The target is a BACK domain-containing protein from Sauria, the group that includes lizards, and the stretch shown may be one domain of it. BACK domains are best known from proteins that also carry BTB and Kelch domains.

Target sequence: MKERSKNQVKLSGLSPTILESLVIYAYTSEIQITKRNVQSLLQAADLLQFAPVKKACERFLIRHLDVDNCLGMHSFAEHHVCSELEKESRRILLSRFDEVWAQEEFLEISSKKLQFILSRKNLGLWKEGAAVEPIVKWIAYDVEKRIECIYDLLRPSWLEGSSPLKKFLEPP

The binding site lies mostly on helices. Much of it is nonpolar, with the target's Val143, Ile147, Ile150, Leu154, Leu159, Phe168 and Leu169 among the exposed side chains. Acidic residues sit around them, including Glu104, Glu144, Glu148 and Glu160.

The binder is a 73-residue helical minibinder. Its helices 1 and 2 supply many of the nonpolar contacts, while Lys58 on helix 4 pairs with the target's Glu144 and Glu148.

Starting binder: MKKYTKEELKEIRRERALKSPEFWEFIIDGIVDYLKNPKKREKYLRKAKKITKVSEEKKEFLEAIEKRLEKAL

Folding the sequences together gives this model.
């Protein structure tokens, strides 16, 4: 059972259980959203254009946002064009960034995502120059692949105040 | 009298930093501090062993980290 079910889900990207739930929803207008199924259900609803289910899943995810999942949820929301989830996950990500970059999930983000985060003006909840530490930590996780990213990550706004890097960025 | 736009000044400052040996030493020092943690160092070394092909400039940078790390431990 699991072998056959697993193979079919891998190829289609949709599980029989999720598809069954959407079929039942189509007849009953009822659907159970849980922490275990919400992401798969949202993906399926998005693909199959079940807009009310997609929206309900989005609201469920918003209610469960916290520091330990907001990075992943922000990326998920961008991928599925969930504007409210994107907005709320972004708010937590930026307002509590000092807690977010301590998460292991932070080390897995792309350079584009880190650039997005570090370019936000409302990231200023932490001390001036505090952006250096998360950048160095992120690079150290995979130096060979990430050291070239410093070219794009180095921005004057992160170096205002008492940053150790300020001396390298002073005017000539 | 020489005047630069805001954008020109930003790029001048960025280029200065990227060409500065002191800037890169600062970056290396930060990476070495992070790798003083044995768990993080183990992950780094595991990834480094999988690297079979690197540019010469990356090779020099990685070697500088390794030399500094040996001294710090």
């Amino acid at each position: 059972m699991k072998e056959r079910s697993k193979n079919q889900v891998k190829l289609s990207g949709l599980s029989p259980t999720i598809l069954e739930s959407l079929v039942i929803y189509a007849y009953t207008s009822e659907i159970q959203i849980t922490k275990r199924n919400v992401q798969s259900l949202l993906q399926a609803a998005d693909l199959l254009q079940f807009a009310p289910v997609k929206k309900a899943c989005e609201r469920f995810l918003i209610r469960h946002l916290d520091v330990d999942n907001c990075l992943g949820m922000h990326s998920f929301a961008e991928h599925h064009v969930c504007s409210e989830l994107e907005k709320e996950s972004r708010r937590i990500l930026l307002s509590r960034f000092d807690e977010v970059w301590a998460q292991e999930e932070f080390l897995e983000i792309s350079s584009k995502k880190l650039q997005f985060i570090l370019s936000r003006k409302n990231l200023g909840l932490w001390k001036e120059g505090a952006a250096v530490e998360p950048i160095v930590k992120w690079i150290a996780y995979d130096v060979e692949k990430r050291i070239e990213c410093i070219y794009d990550l180095l921005r004057p706004s992160w170096l205002e105040g008492s940053s150790p890097l300020k001396k390298f960025l002073e005017p000539p | 009298m020489k005047k630069y736009t805001k954008e020109e000044l930003k790029e001048i400052r960025r280029e200065r930093a990227l060409k500065s040996p002191e800037f890169w030493e600062f970056i290396i020092d930060g990476i070495v501090d992070y790798l003083k943690n044995p768990k993080k160092r183990e992950k780094y070394l595991r990834k480094a062993k999988k690297i079979t092909k690197v540019s010469e400039e990356k090779k020099e940078f990685l070697e500088a980290i390794e030399k500094r790390l040996e001294k710090a431990l």

Nothing here was measured in a laboratory: the structures and the binding outcomes are all computational predictions. Each candidate below was built from the running best, which at first was the starting binder.

## Candidate 1: K10E, R14H, Y44F

Two of these substitutions were on helix 1. Lys10 rested against the target's Pro156, and Arg14 lay along Tyr151 and Leu154 while its side chain hydrogen-bonded to the backbone of Tyr151. On helix 3, Tyr44 touched Val143.

Predicted affinity fell sharply, so the starting binder remained the running best. The model gave no reliable placement for the new side chains. Histidine is shorter than arginine and may not have replaced Arg14's contacts, but the three changes came together and none can be singled out.

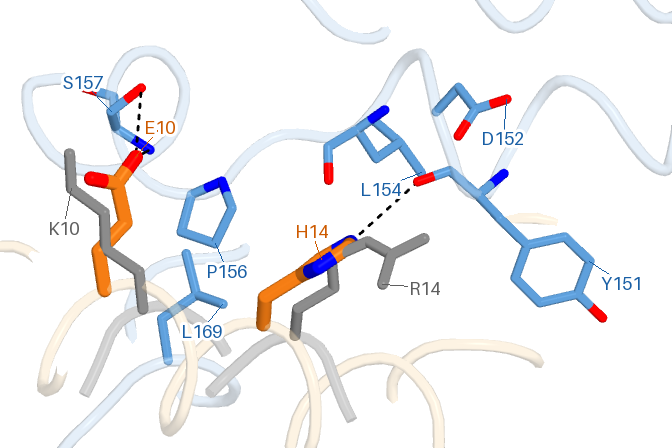
Close-up of R14H and K10E near the target's Tyr151, Leu154 and Pro156, with the old side chains in gray, the new ones in orange and the target's residues in blue. Here and below, any dashes link polar atoms that lie close in one sampled model; the text counts only contacts that most of the models share.

## Candidate 2: V54S

Val54 sits in the loop before helix 4, where it rested against the target's Glu144. This substitution swapped a nonpolar side chain for a small polar one.

The candidate was expected to be a weaker binder, and Val54 stayed. Ser54's own contacts could not be modelled with confidence. Serine is smaller and offers less nonpolar surface, which probably cost some of the packing.

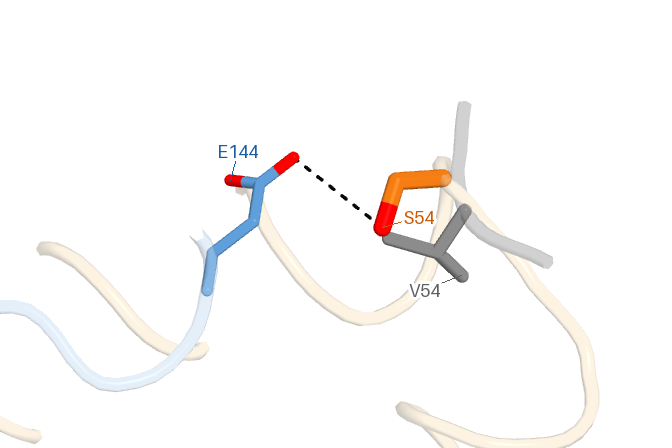
Close-up of V54S beside the target's Glu144.

## Candidate 3: V54N

The same loop position was changed again, this time to asparagine, which is larger than serine but also polar. The residue being replaced was still Val54, in contact with the target's Glu144.

This substitution too was predicted to be damaging, and the running best did not change. The position of Asn54 was uncertain. Since asparagine is not smaller than valine, its polarity is the likelier problem.

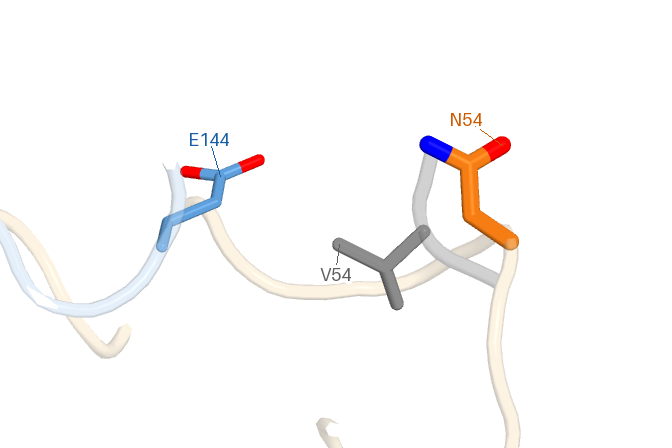
Close-up of V54N beside the target's Glu144.

## Candidate 4: R16K, I27Q, K58E

Arg16, on helix 1, hydrogen-bonded through its side chain to the backbone of the target's Glu170 and Pro171. Ile27, on helix 2, packed against Ile150. Lys58, on helix 4, formed salt bridges with Glu144 and Glu148 and also hydrogen-bonded to the backbone of Glu144.

The modelled interaction became much weaker, and none of the three was kept. No trustworthy contacts emerged for the new residues. K58E put a negative charge where the target already has two, so repulsion is a plausible contributor, though the set does not isolate it.

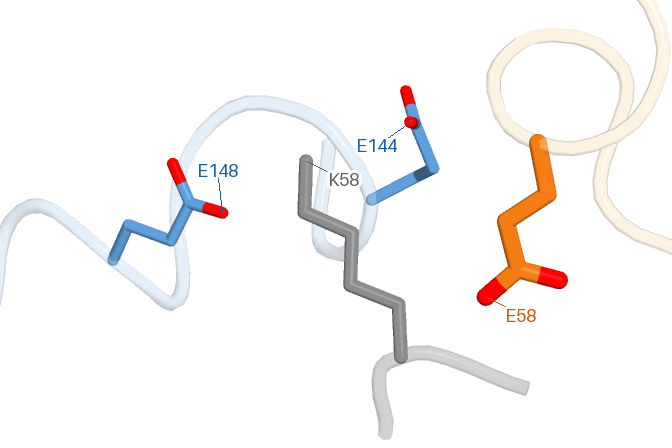
Close-up of K58E, laid onto the earlier design's pose, near the target's Glu144 and Glu148.

## Candidate 5: L18M

Leu18, on helix 1, packed against the target's Tyr151 and Leu154. Methionine is also nonpolar and of similar size, so this was a conservative substitution.

Even so, it was expected to hurt binding, and Leu18 was retained. Met18 had no dependable modelled contacts, and those of Leu18 do not explain why so mild a change should matter.

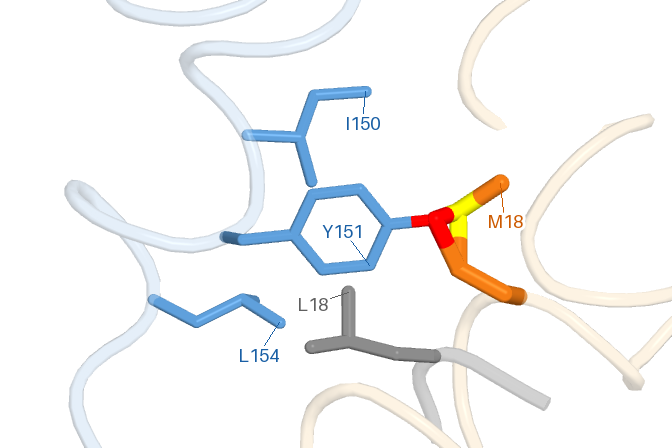
Close-up of L18M near the target's Ile150, Tyr151 and Leu154.

## Candidate 6: K10V, R14H, E22N

R14H returned here with different partners. As before, Lys10 touched the target's Pro156, and Arg14 reached Tyr151 and Leu154. Glu22, at helix 2, lay against Phe168.

A large drop in predicted affinity followed, leaving the starting binder in place. The replacements could not be placed reliably. Losing Arg14's longer, charged side chain may again have contributed, but neither set containing R14H tested it alone.

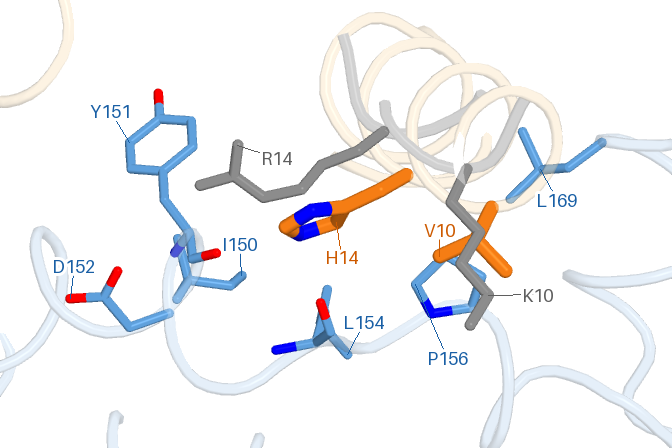
Close-up of R14H and K10V near the target's Tyr151, Leu154 and Pro156.

## Candidate 7: R14V, W24L, F26Y

Arg14 was replaced by valine this time. On helix 2, Trp24 packed against the target's Ile147 and Ile150, and Phe26 against Val132, Pro164 and Leu165.

The combination was predicted to be damaging and was not carried forward. Its new contacts remained unclear. W24L removed a large aromatic surface from a nonpolar patch, which probably did not help, but the blame cannot be divided among the three.

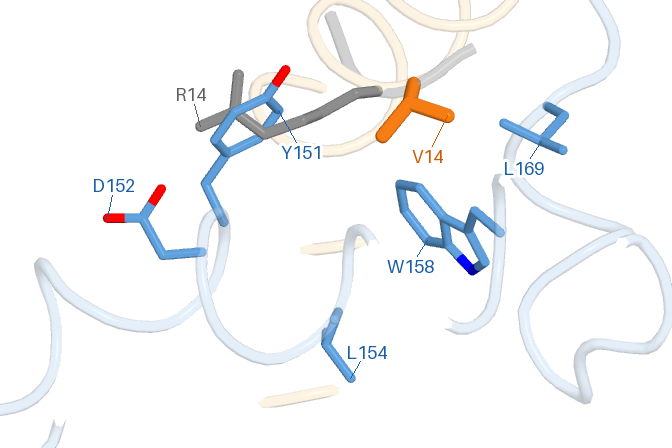
Close-up of R14V near the target's Tyr151, Leu154 and Leu169.

## Candidate 8: F23V

Phe23, on helix 2, was in contact with the target's Ile150, Leu154, Leu165 and Phe168. Valine stays nonpolar but is much smaller and has no ring.

Predicted affinity went down, and Phe23 stayed in the running best. The model was unsure where Val23 would settle. With this single change, the likely cause is the loss of the large aromatic side chain from a nonpolar pocket.

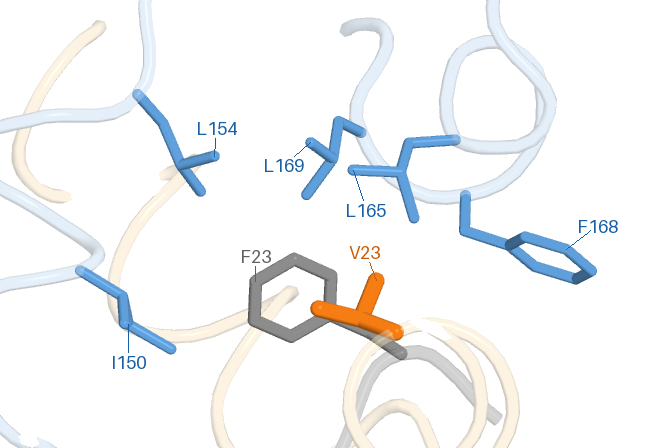
Close-up of F23V near the target's Ile150, Leu154, Leu165 and Phe168.

## Candidate 9: K10R, E22Q, F23W, Y44F

Here position 23 received a larger aromatic residue. Phe23 touched Ile150, Leu154, Leu165 and Phe168 of the target, Lys10 touched Pro156, Glu22 touched Phe168, and Tyr44 touched Val143.

This was expected to be a far weaker binder, and the running best stood. None of the new side chains had a confident position. Tryptophan may be too bulky for the space Phe23 filled, but with four changes at once that is only a possibility.

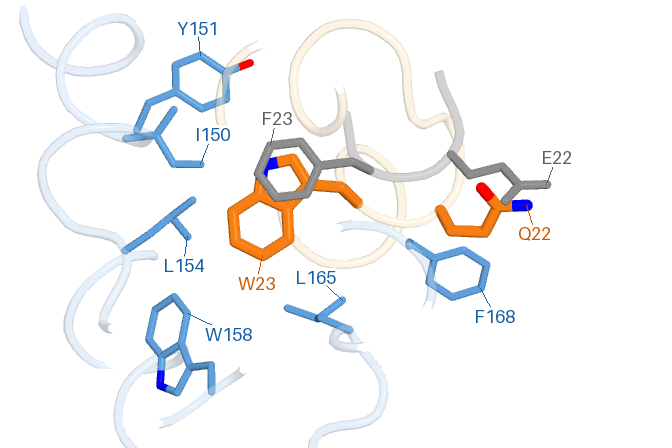
Close-up of F23W and E22Q near the target's Ile150, Leu154, Leu165 and Phe168.

## Candidate 10: F23L

Position 23 was changed once more, alone, to leucine. It again replaced Phe23 and its contacts with the target's Ile150, Leu154, Leu165 and Phe168.

The modelled interaction weakened greatly, so phenylalanine was kept. Leu23 had no contacts that could be trusted. Losing the aromatic ring is again the likely reason, although the contacts do not show why leucine fared worse against the running best than the smaller valine had.

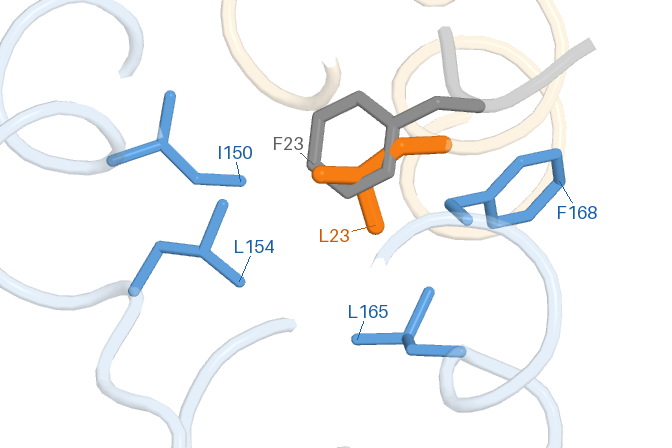
Close-up of F23L, laid onto the earlier design's pose, near the target's Ile150, Leu154, Leu165 and Phe168.

## Candidate 11: A17I

Ala17, on helix 1, made a small contact with the target's Phe168. Isoleucine is nonpolar too, but considerably larger.

This substitution was predicted to be advantageous, and A17I entered the running best. Ile17 touched Leu159 and Leu169 as well as Phe168, while Arg13 lost its side-chain hydrogen bond to the backbone of Leu169. The extra nonpolar surface probably outweighed that loss.

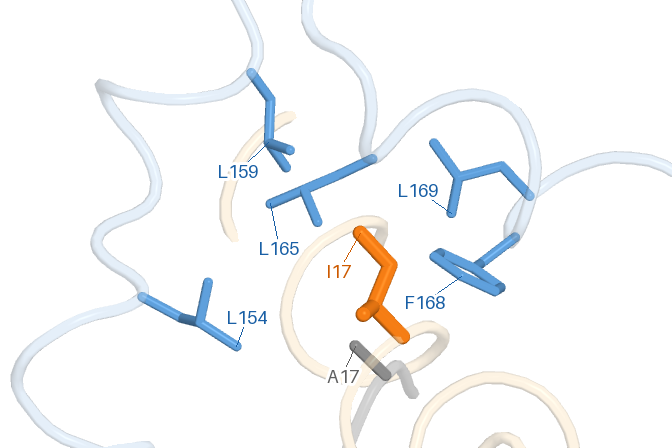
Close-up of A17I near the target's Leu159, Phe168 and Leu169.

## Candidate 12: K10D, R13F, G30L

In the updated running best, Lys10 touched the target's Pro156 and formed a salt bridge with Glu160, and Arg13 packed against Leu169. Gly30, on helix 2, made only slight contact with Val136.

Predicted affinity rose, and all three substitutions were carried forward. Phe13 settled against Leu154, Pro156 and Leu159, and Leu30 packed on Val136, while Asp10 had little contact left. Nearby, Tyr4, Leu9 and Ile12 gained contacts, but Arg14 lost its own. The added nonpolar surface at positions 13 and 30 is the likeliest source of the gain, though the three were not separated.

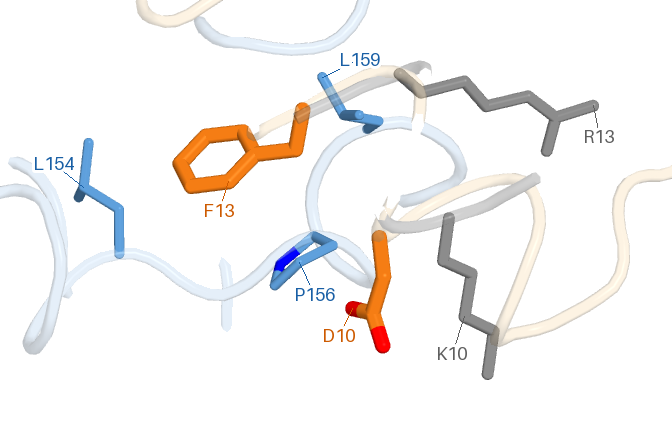
Close-up of R13F and K10D, with the old binder laid onto the new pose, near the target's Leu154, Pro156 and Leu159.

## Candidate 13: L9H

Leu9, on helix 1, packed against the target's Pro156, Leu159 and Glu160. Histidine replaced it with a more polar side chain.

The candidate was expected to bind far more weakly, and Leu9 was kept. His9 could not be placed with confidence. A polar ring is probably a poor substitute for leucine beside Pro156 and Leu159.

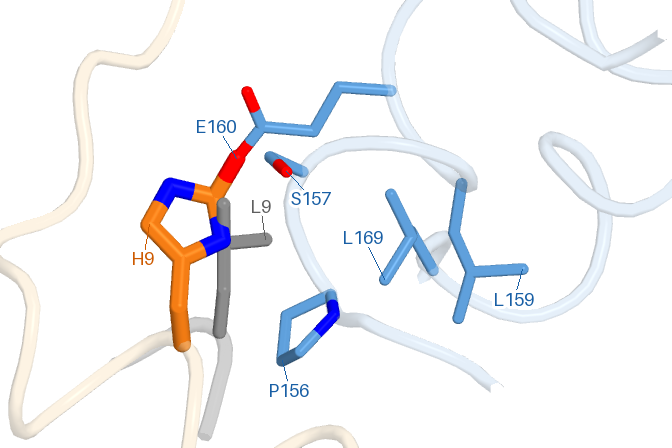
Close-up of L9H near the target's Pro156, Leu159 and Glu160.

## Candidate 14: Y4E, F23D, Y34W, F61H

Tyr4 packed against the target's Glu160 and Leu169, and its backbone hydrogen-bonded to Glu160. Phe23 touched Leu154, Leu165 and Phe168, Tyr34 touched Lys137 and Ala140, and Phe61 touched Val143 and Ile147.

A steep fall in predicted affinity left the running best unchanged. The new side chains' contacts were unresolved. F23D placed a charge among nonpolar residues, which was probably costly, but the joint result cannot be assigned to it.

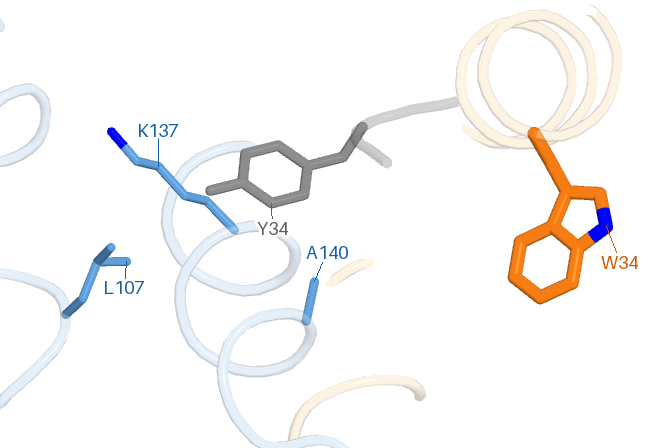
Close-up of Y34W, laid onto the earlier design's pose, near the target's Leu107, Lys137 and Ala140.

## Candidate 15: F13Y

Phe13, now part of the running best, packed against the target's Leu154, Pro156 and Leu159. Tyrosine keeps the ring and adds a hydroxyl group.

The substitution was predicted to be tolerated, with affinity essentially level, and Phe13 stayed. Tyr13 touched Pro156, Leu169 and Glu170 and hydrogen-bonded through its side chain to the backbone of Leu169. Meanwhile Tyr4 and Ile12 lost their packing on Leu169, and Leu9 lost Leu159. These gains and losses may roughly have cancelled.

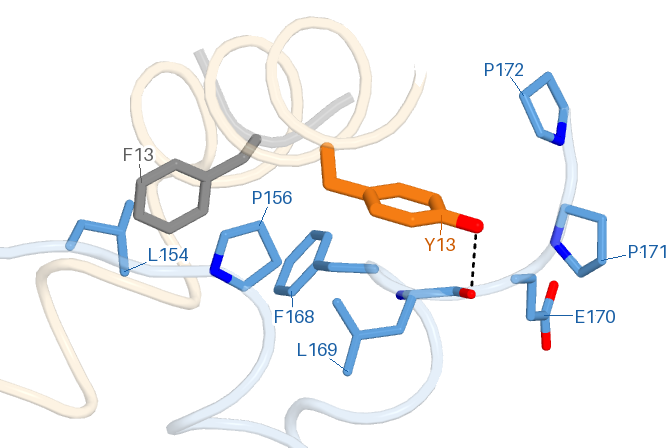
Close-up of F13Y near the target's Pro156, Leu169 and Glu170.

## Candidate 16: Y34Q, K43R, V54L, E56K

Tyr34 packed against the target's Lys137 and Ala140. Lys43, on helix 3, touched Tyr141 and formed a salt bridge with Glu104. Val54 had only light contact with Glu144, and Glu56, on helix 4, had no lasting contact with the target.

The set was expected to help, and all four substitutions were adopted. Gln34 and Arg43 kept the contacts of the residues they replaced, Lys56 still had none that lasted, and Leu54 packed more firmly on Glu144. That larger nonpolar side chain is the clearest visible change, but the gain belongs to the group.

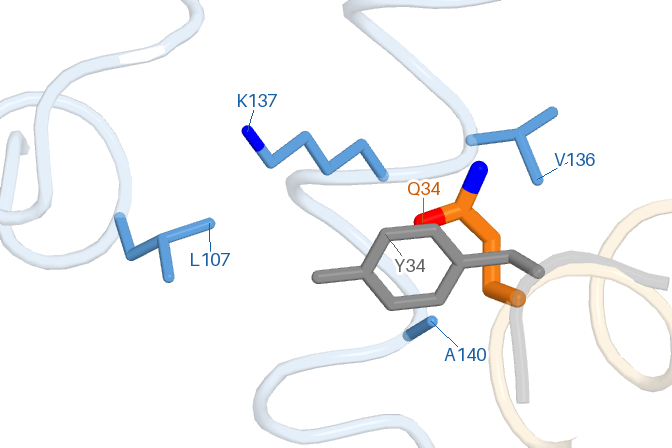
Close-up of Y34Q near the target's Val136, Lys137 and Ala140.

## The final design

That last candidate was the overall best. It carried K10D, R13F, A17I, G30L, Y34Q, K43R, V54L and E56K, and its predicted affinity was far above that of the starting binder.

Final binder: MKKYTKEELDEIFRERILKSPEFWEFIIDLIVDQLKNPKKRERYLRKAKKITKLSKEKKEFLEAIEKRLEKAL

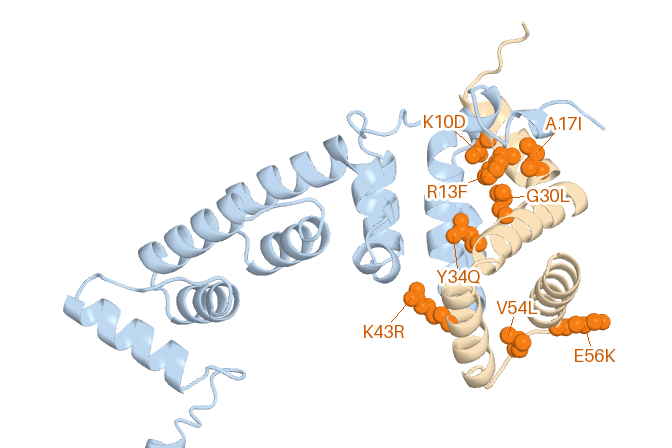
The whole final complex, with the target in pale blue, the binder in pale orange and the side chains that differ from the start as orange spheres.

## What this target wants from a binder

The predictions favor a broad nonpolar face on binder helices 1 and 2. Position 23 carries much of it and calls for phenylalanine: valine and leucine each hurt alone, and the sets containing tryptophan or aspartate also fell. Leucine is favored at positions 9 and 18, where histidine and methionine, respectively, were damaging. Position 17 favors isoleucine over alanine, the clearest single gain. Position 13 accepts phenylalanine or tyrosine about equally, and leucine at 30 looks useful against Val136, although R13F and G30L arrived together.

At position 54, a nonpolar side chain is the better choice beside Glu144. Serine and asparagine both hurt alone, while leucine came in with a successful group. Positive charge suits position 58, facing Glu144 and Glu148, and position 43, facing Glu104, though neither was tested in isolation.

The predictions advise against trimming Phe23, putting polar residues at 9 or 54, and, more tentatively, placing negative charge at 58. Positions 10, 14, 22 and 34 remain open, because their substitutions were only ever tried in company.